The binder covers a mostly helical face of an archaeal DUF86 domain-containing protein, where aromatic and other nonpolar side chains lie among many charged ones. The binder is a minibinder of 64 residues.

Target sequence: MKADRERLAKIIGDIEKYFADLEVLDLRRQDLSEKRNFYAASMLLFSLLNRMIDLGEELVFMKKLSIPDSYKMIFTLLARGKIISQSQATKLIDLVHARNLLAHEYQDFGEEEVWEILQQVVVIKEFVDSAKNIIKSHKE

Starting binder sequence: DREEERRERFREMKREMEEMMLMVIFSMIKEGMPEEEIAEAMKIFFSAFFQFEEEYFEEMEEEF

Folding the sequences together gives this model.
Amino acid sequence: MKADRERLAKIIGDIEKYFADLEVLDLRRQDLSEKRNFYAASMLLFSLLNRMIDLGEELVFMKKLSIPDSYKMIFTLLARGKIISQSQATKLIDLVHARNLLAHEYQDFGEEEVWEILQQVVVIKEFVDSAKNIIKSHKE
Amino acid sequence: DREEERRERFREMKREMEEMMLMVIFSMIKEGMPEEEIAEAMKIFFSAFFQFEEEYFEEMEEEF
């Protein structure tokens, strides 16, 4: 119980730290034409998306939902359990796809792909807010 | 057990992060980026990587 809350708090703290790092970079679309910004953004996004998945998995476990057989299933289960909306789940699953592409097909990524991911990650902030409320209300 | 599943996933994500770092470095070299820009990008990558690795070490409870 206490260890589960500490793990969740750590994951949320990491997500917030990665968002703060992205804010420090203060990237506009044209800034991605500089390779340093492109690569820094790519690495921060990958780290952020991994922690997004970690948070989802920990919530599935805390709420005693079914065991997911894929990263995509994590967010499907959270929506079925009404922990997040179906709209949020769809957007988070799109980000799981983006994460897998970053991990395995990075050579195919250009400025526009990275920029699109940067625009989509705001849903993770909404997800974190939902997680905080669930953790606060969870009784064990 | 679930702790072993979490430790294995951490190892996989760490390996994927290391592989992505290598692909990024290779891409910079292949594109002919100036040495100064590669060095500056490497500082950014190392900062993000160490932050990422520290977090995973804490969750894995390393015995080293």

All structures and binding changes here are computed from a model of each variant's interface, not measured. Each variant is compared with the template, the best design up to that point. Changes are always in the binder, and the residues it touches are the target's.

Q: What does E16V do in the binder's first helix, where Glu16 forms a salt bridge with the target's Arg99 and a hydrogen bond with His104?

A: It is predicted to destabilize the complex. The variant has no reliable pose, so its contacts cannot be read, but valine lacks the charge to pair with Arg99, a likely cost.

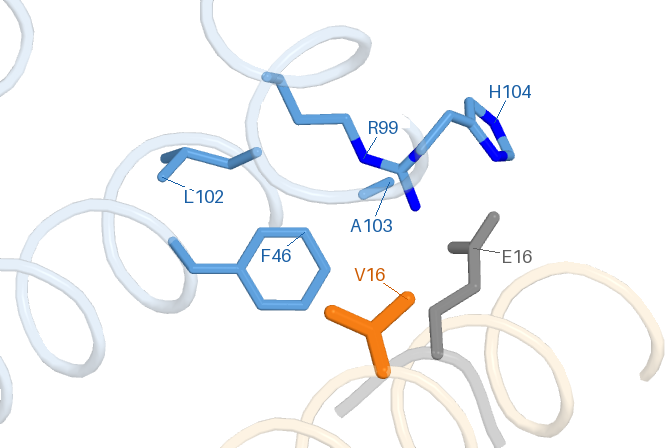
E16V, with the old side chain in gray, the new one in orange and target residues, including Arg99 and His104, in blue. The close-ups each come from a single predicted structure, whose polar contacts are dashed; a bond that most other predictions lack is treated as absent in the text.

Q: In the second helix, Gln51 only grazes the target's Tyr18. What comes of Q51H?

A: Predicted stability is about the same. Histidine just brushes Lys17 and Tyr18, apparently swapping one marginal contact for another, and the binder's Glu58 loses its salt bridge to Lys10.

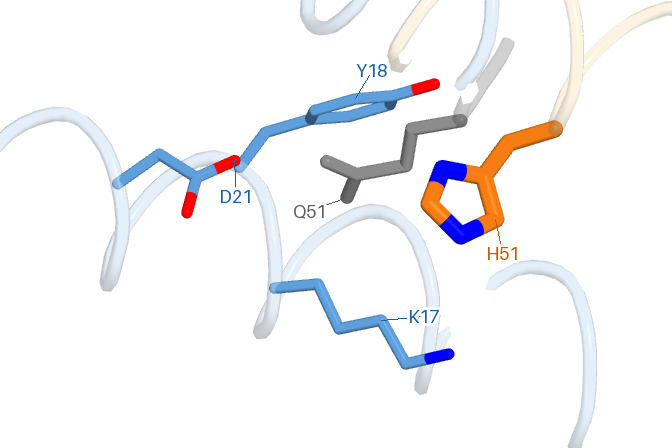
Q51H near the target's Lys17, Tyr18 and Asp21.

Q: How does M23F fare, given that Met23 in the first helix lightly touches the target's Ala103, Tyr106 and Gln107?

A: The model shows no real change. The new ring rests against Tyr106, but the binder's Val24 loses that same tyrosine, so the packing may simply be redistributed.

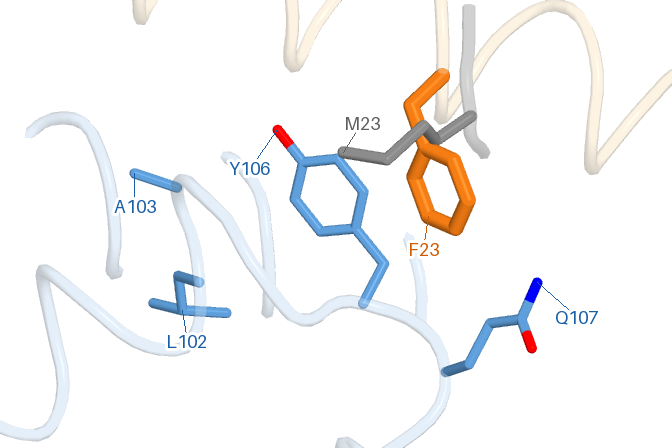
M23F beside the target's Tyr106 and Gln107.

Q: Ser27, in the first helix, lies against the target's Tyr39, and Glu55, in a loop, sits near the like-charged Asp14. What about S27L/E55D?

A: The pair is predicted to stabilize the complex and enters the template. Leu27 reaches both Tyr39 and Tyr106, while Asp55 stays near Asp14 but gains a salt bridge to Arg51. Nonpolar packing, charge pairing or both could be responsible, since neither change is tested alone.

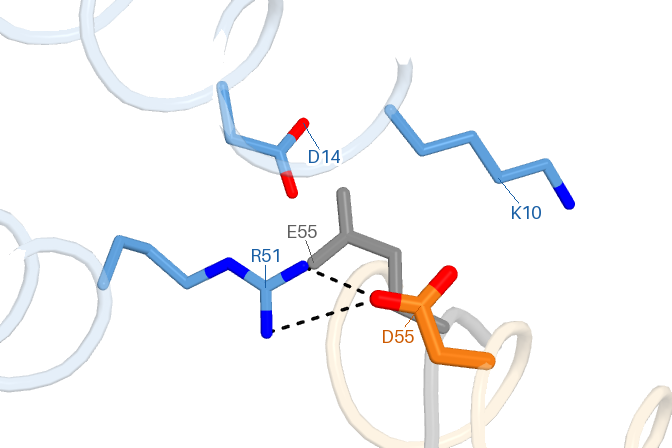
E55D with the target's Lys10, Asp14 and Arg51, the old binder overlaid on the new pose.

Q: In this template, Gln51 leans on the target's Asp14. What does Q51H do here?

A: It leaves predicted stability essentially unchanged. Histidine keeps the contact and hydrogen-bonds to Asp14, but the binder's Phe52 comes away from Asp54, perhaps offsetting the gain.

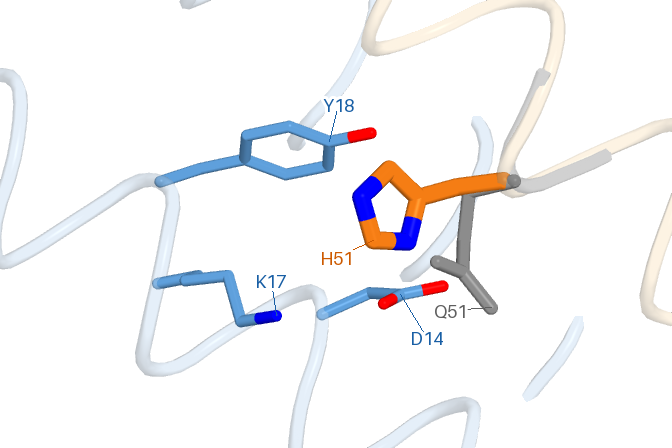
Q51H near the target's Asp14, Lys17 and Tyr18.

Q: Met20, in the first helix, nestles against the target's Phe46, Leu102 and Tyr106. What follows from M20F?

A: This change is predicted to stabilize the complex, and it is kept. Phe20 holds those contacts and adds Ser42 and Met43. A broad, rigid ring probably fills this largely nonpolar site better than a flexible methionine.

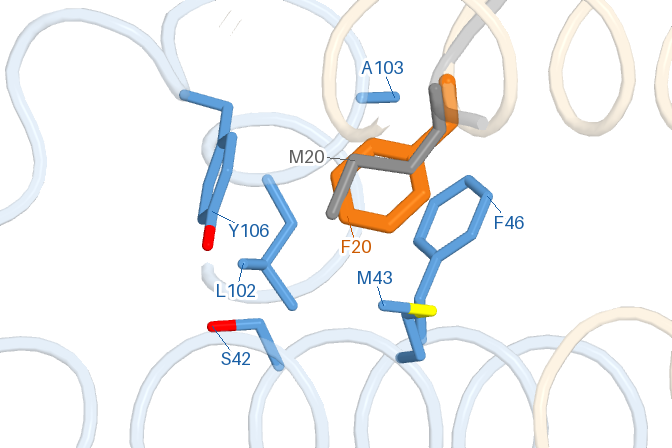
M20F among the target's Ser42, Met43, Phe46, Leu102 and Tyr106.

Q: What is the effect of I44L/F52Q in the second helix, where Ile44 meets the target's Leu44 and Phe52 skims Arg51 and Asp54?

A: Together they make little predicted difference. The binder's new Leu44 has no lasting contact, while Gln52 settles against Arg51. Elsewhere the binder gains a contact with Arg7 and loses one with Asp14, so the effects may cancel.

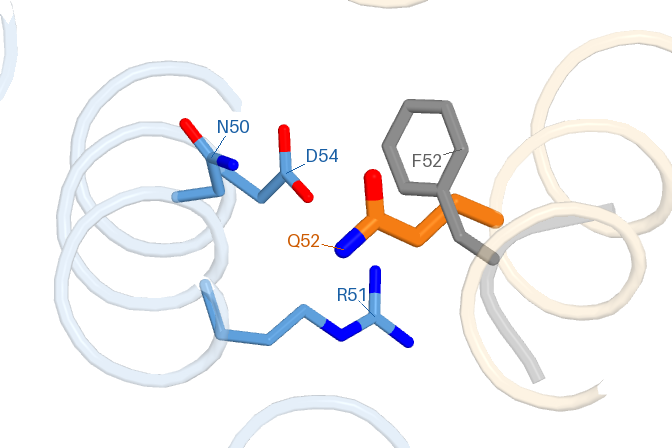
F52Q beside the target's Asn50, Arg51 and Asp54.

Q: Ala48, also in the second helix, touches the target's Tyr18. What happens with A48Y?

A: The larger residue is predicted to stabilize the complex and joins the template. Tyr48 lies against Tyr18, Leu44 and Ser47 and hydrogen-bonds to Asp21, although the binder's Ile44 loses the target's Leu44. Tyrosine seems to suit this mixed patch, offering a ring for packing and a hydroxyl for the carboxylate.

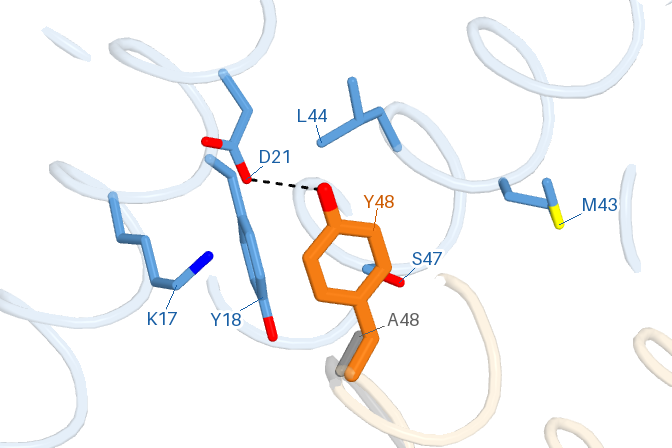
A48Y with the target's Tyr18, Asp21, Leu44 and Ser47.

Q: Glu19, in the first helix, makes no persistent contact with the target. How does E19G turn out?

A: It is neutral in the prediction. Gly19 makes no contact either, though the binder's Phe52 picks up Asn50. Glycine tends to weaken helices, but no such cost shows in this comparison.

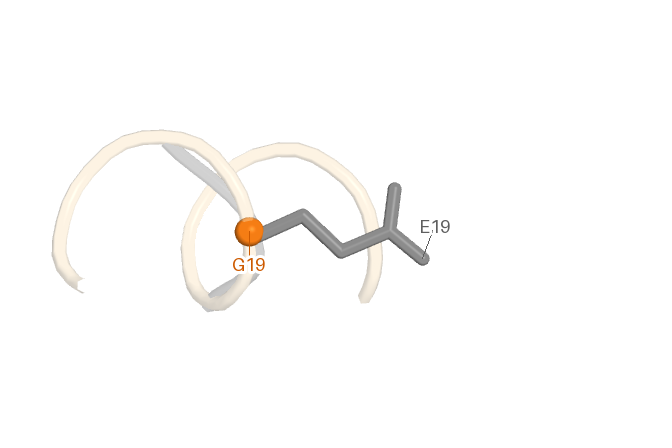
E19G, with no target residue close enough to draw.

Q: What if E16D shortens the glutamate that engages the target's Arg99 and His104?

A: Computed stability stays about level. Asp16 keeps the Arg99 salt bridge and touches Ala103 in place of His104, while nearby binder residues gain contacts with Tyr71. Taken with the valine result, this suggests that negative charge matters more here than length.

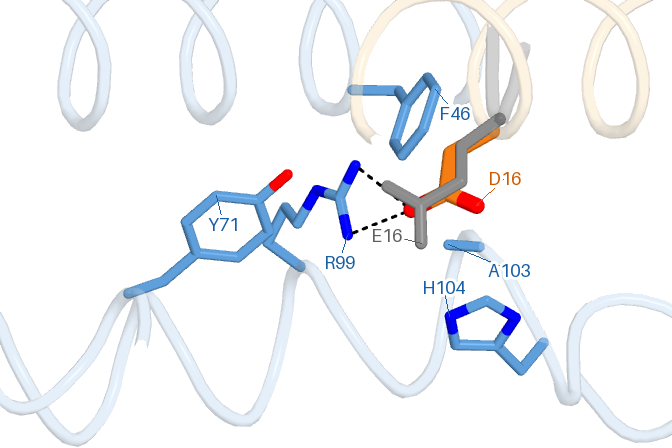
E16D near the target's Arg99, Ala103 and His104.

Q: Phe10, in the first helix, has no regular partner on the target. What does F10I bring?

A: No appreciable change is predicted. Ile10 also stays clear of the target, so the interface probably depends little on this side chain.

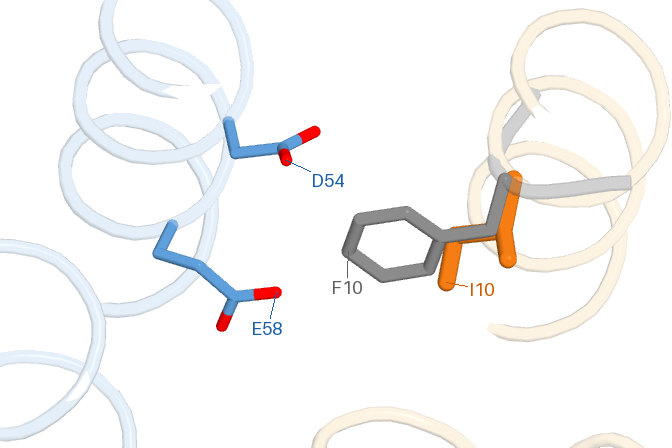
F10I with the target's Asp54 and Glu58.

Q: Met17, in the first helix, presses against the target's Phe46. What is the result of M17L?

A: Leucine is predicted to stabilize the complex and is carried forward. It still touches Phe46, while the binder's Met21 gains Met43 and its Phe45 gains Ala40; contacts with Lys64 and Pro68 are lost. The helix-friendly leucine may seat the nonpolar face more snugly, though its own contacts do not explain the gain.

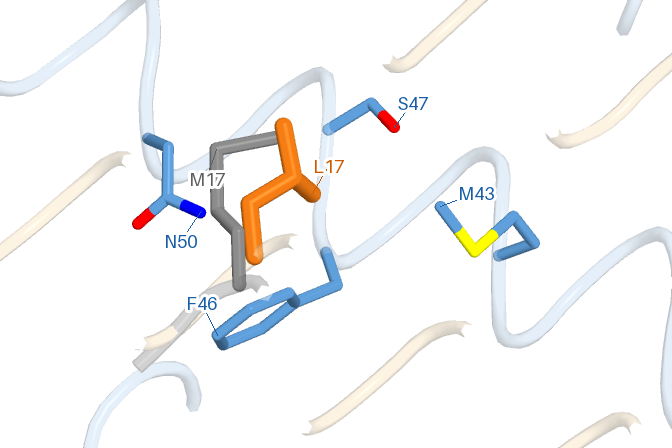
M17L beside the target's Met43, Phe46 and Asn50.

Q: Near the binder's N-terminus, Glu5 makes only glancing contact with the target's Ile67. What does E5Y do?

A: The variant is predicted to destabilize the complex. Tyr5 hydrogen-bonds to Glu57 and lies against Phe61, Ile67 and Pro68, and other binder residues gain Tyr71 and His104. However, the binder's Arg2 loses Ile67 and its hydrogen bond to the Leu65 backbone, and its Met21 loses Met43. The bulky ring may displace contacts worth more than those it adds.

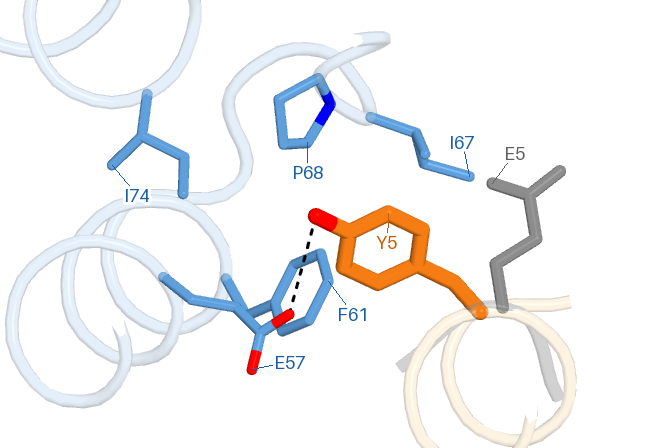
E5Y among the target's Glu57, Phe61, Ile67 and Pro68.

Q: In the third helix, Glu59 rests on the target's Ala3. How does E59N compare?

A: The two are about even in predicted stability. Asn59 hydrogen-bonds to Arg7 instead, and the binder's Arg9 bonds to the Pro68 backbone. This edge of the interface seems to accept either polar residue.

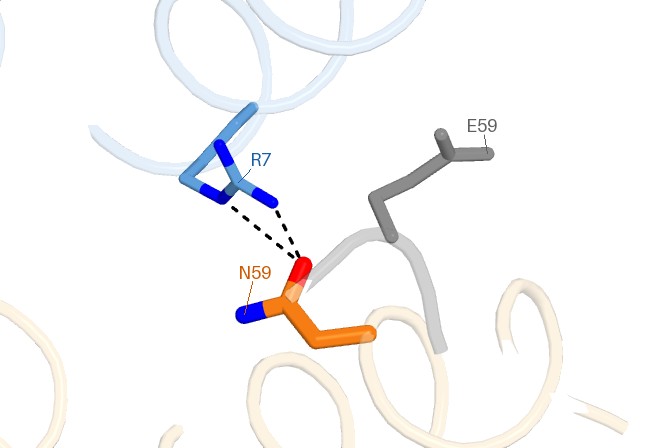
E59N near the target's Arg7, the old binder overlaid on the new pose.

Q: Phe20 sits among the target's Ser42, Met43, Phe46, Leu102 and Tyr106. What comes of F20L?

A: It is predicted to destabilize the complex. The binder takes a different pose, in which Leu20 has no consistent contact. Short, branched leucine may lack the reach that both methionine and phenylalanine have here, so being nonpolar appears insufficient.

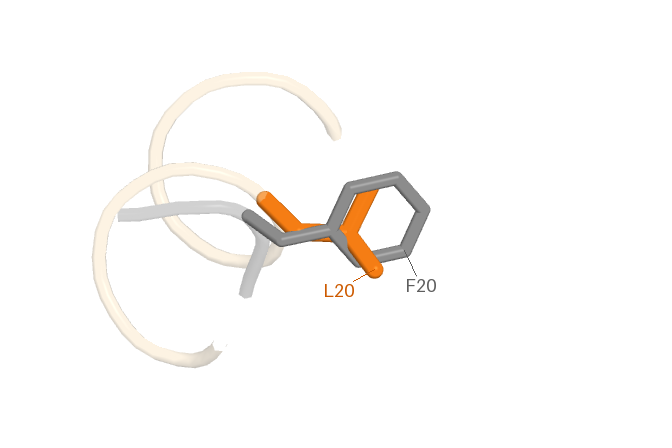
F20L, the old binder overlaid on the new pose, with no target residue close enough to draw.

Q: Late in the first helix, Glu31 lies against the target's Lys35 and Tyr39, with a salt bridge to the former and a hydrogen bond to the latter. What happens with E31L?

A: The change is predicted to destabilize the complex greatly. The pose shifts, leaving Leu31 without a steady partner. Leucine can make neither polar bond, which suggests that these bonds help hold this end of the helix in place.

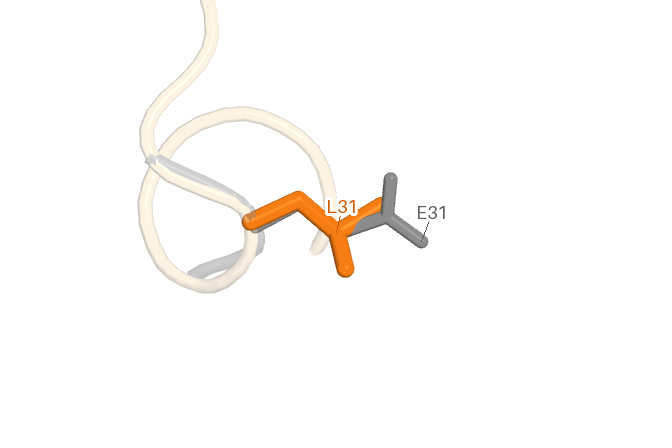
E31L, the old binder overlaid on the new pose, with no target residue near enough to show.

The best design overall carries M17L/M20F/S27L/A48Y/E55D. Its interface is modelled with confidence, and its complex is predicted to be far more stable than the starting one.

Final binder sequence: DREEERRERFREMKRELEEFMLMVIFLMIKEGMPEEEIAEAMKIFFSYFFQFEEDYFEEMEEEF

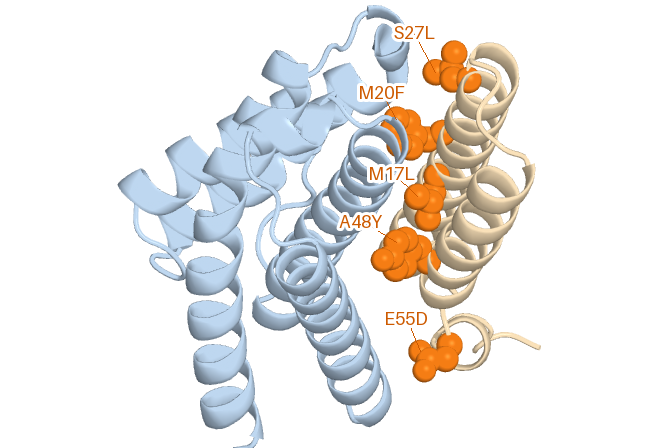
The final complex, with the target pale blue, the binder pale orange and side chains that differ from the start as orange spheres.

For this target, the predictions favor a nonpolar first-helix face with acidic residues on either side. On the binder, that means leucine at 17 against the target's Phe46, phenylalanine at 20 between Met43, Phe46 and Tyr106, and possibly leucine at 27, tested only alongside Asp55, against Tyr39 and Tyr106. Binder position 16 suits glutamate or aspartate for the target's Arg99, and position 31 suits glutamate for Lys35 and Tyr39. On the second helix, tyrosine at 48 provides both packing on the target's Tyr18 and a hydrogen bond to Asp21.

Binder positions 10, 19, 23, 51 and 59 tolerate the changes tried. The predictions argue against nonpolar replacements for the acids at 16 and 31, leucine at 20, and tyrosine at 5, where added contacts come at the expense of existing ones.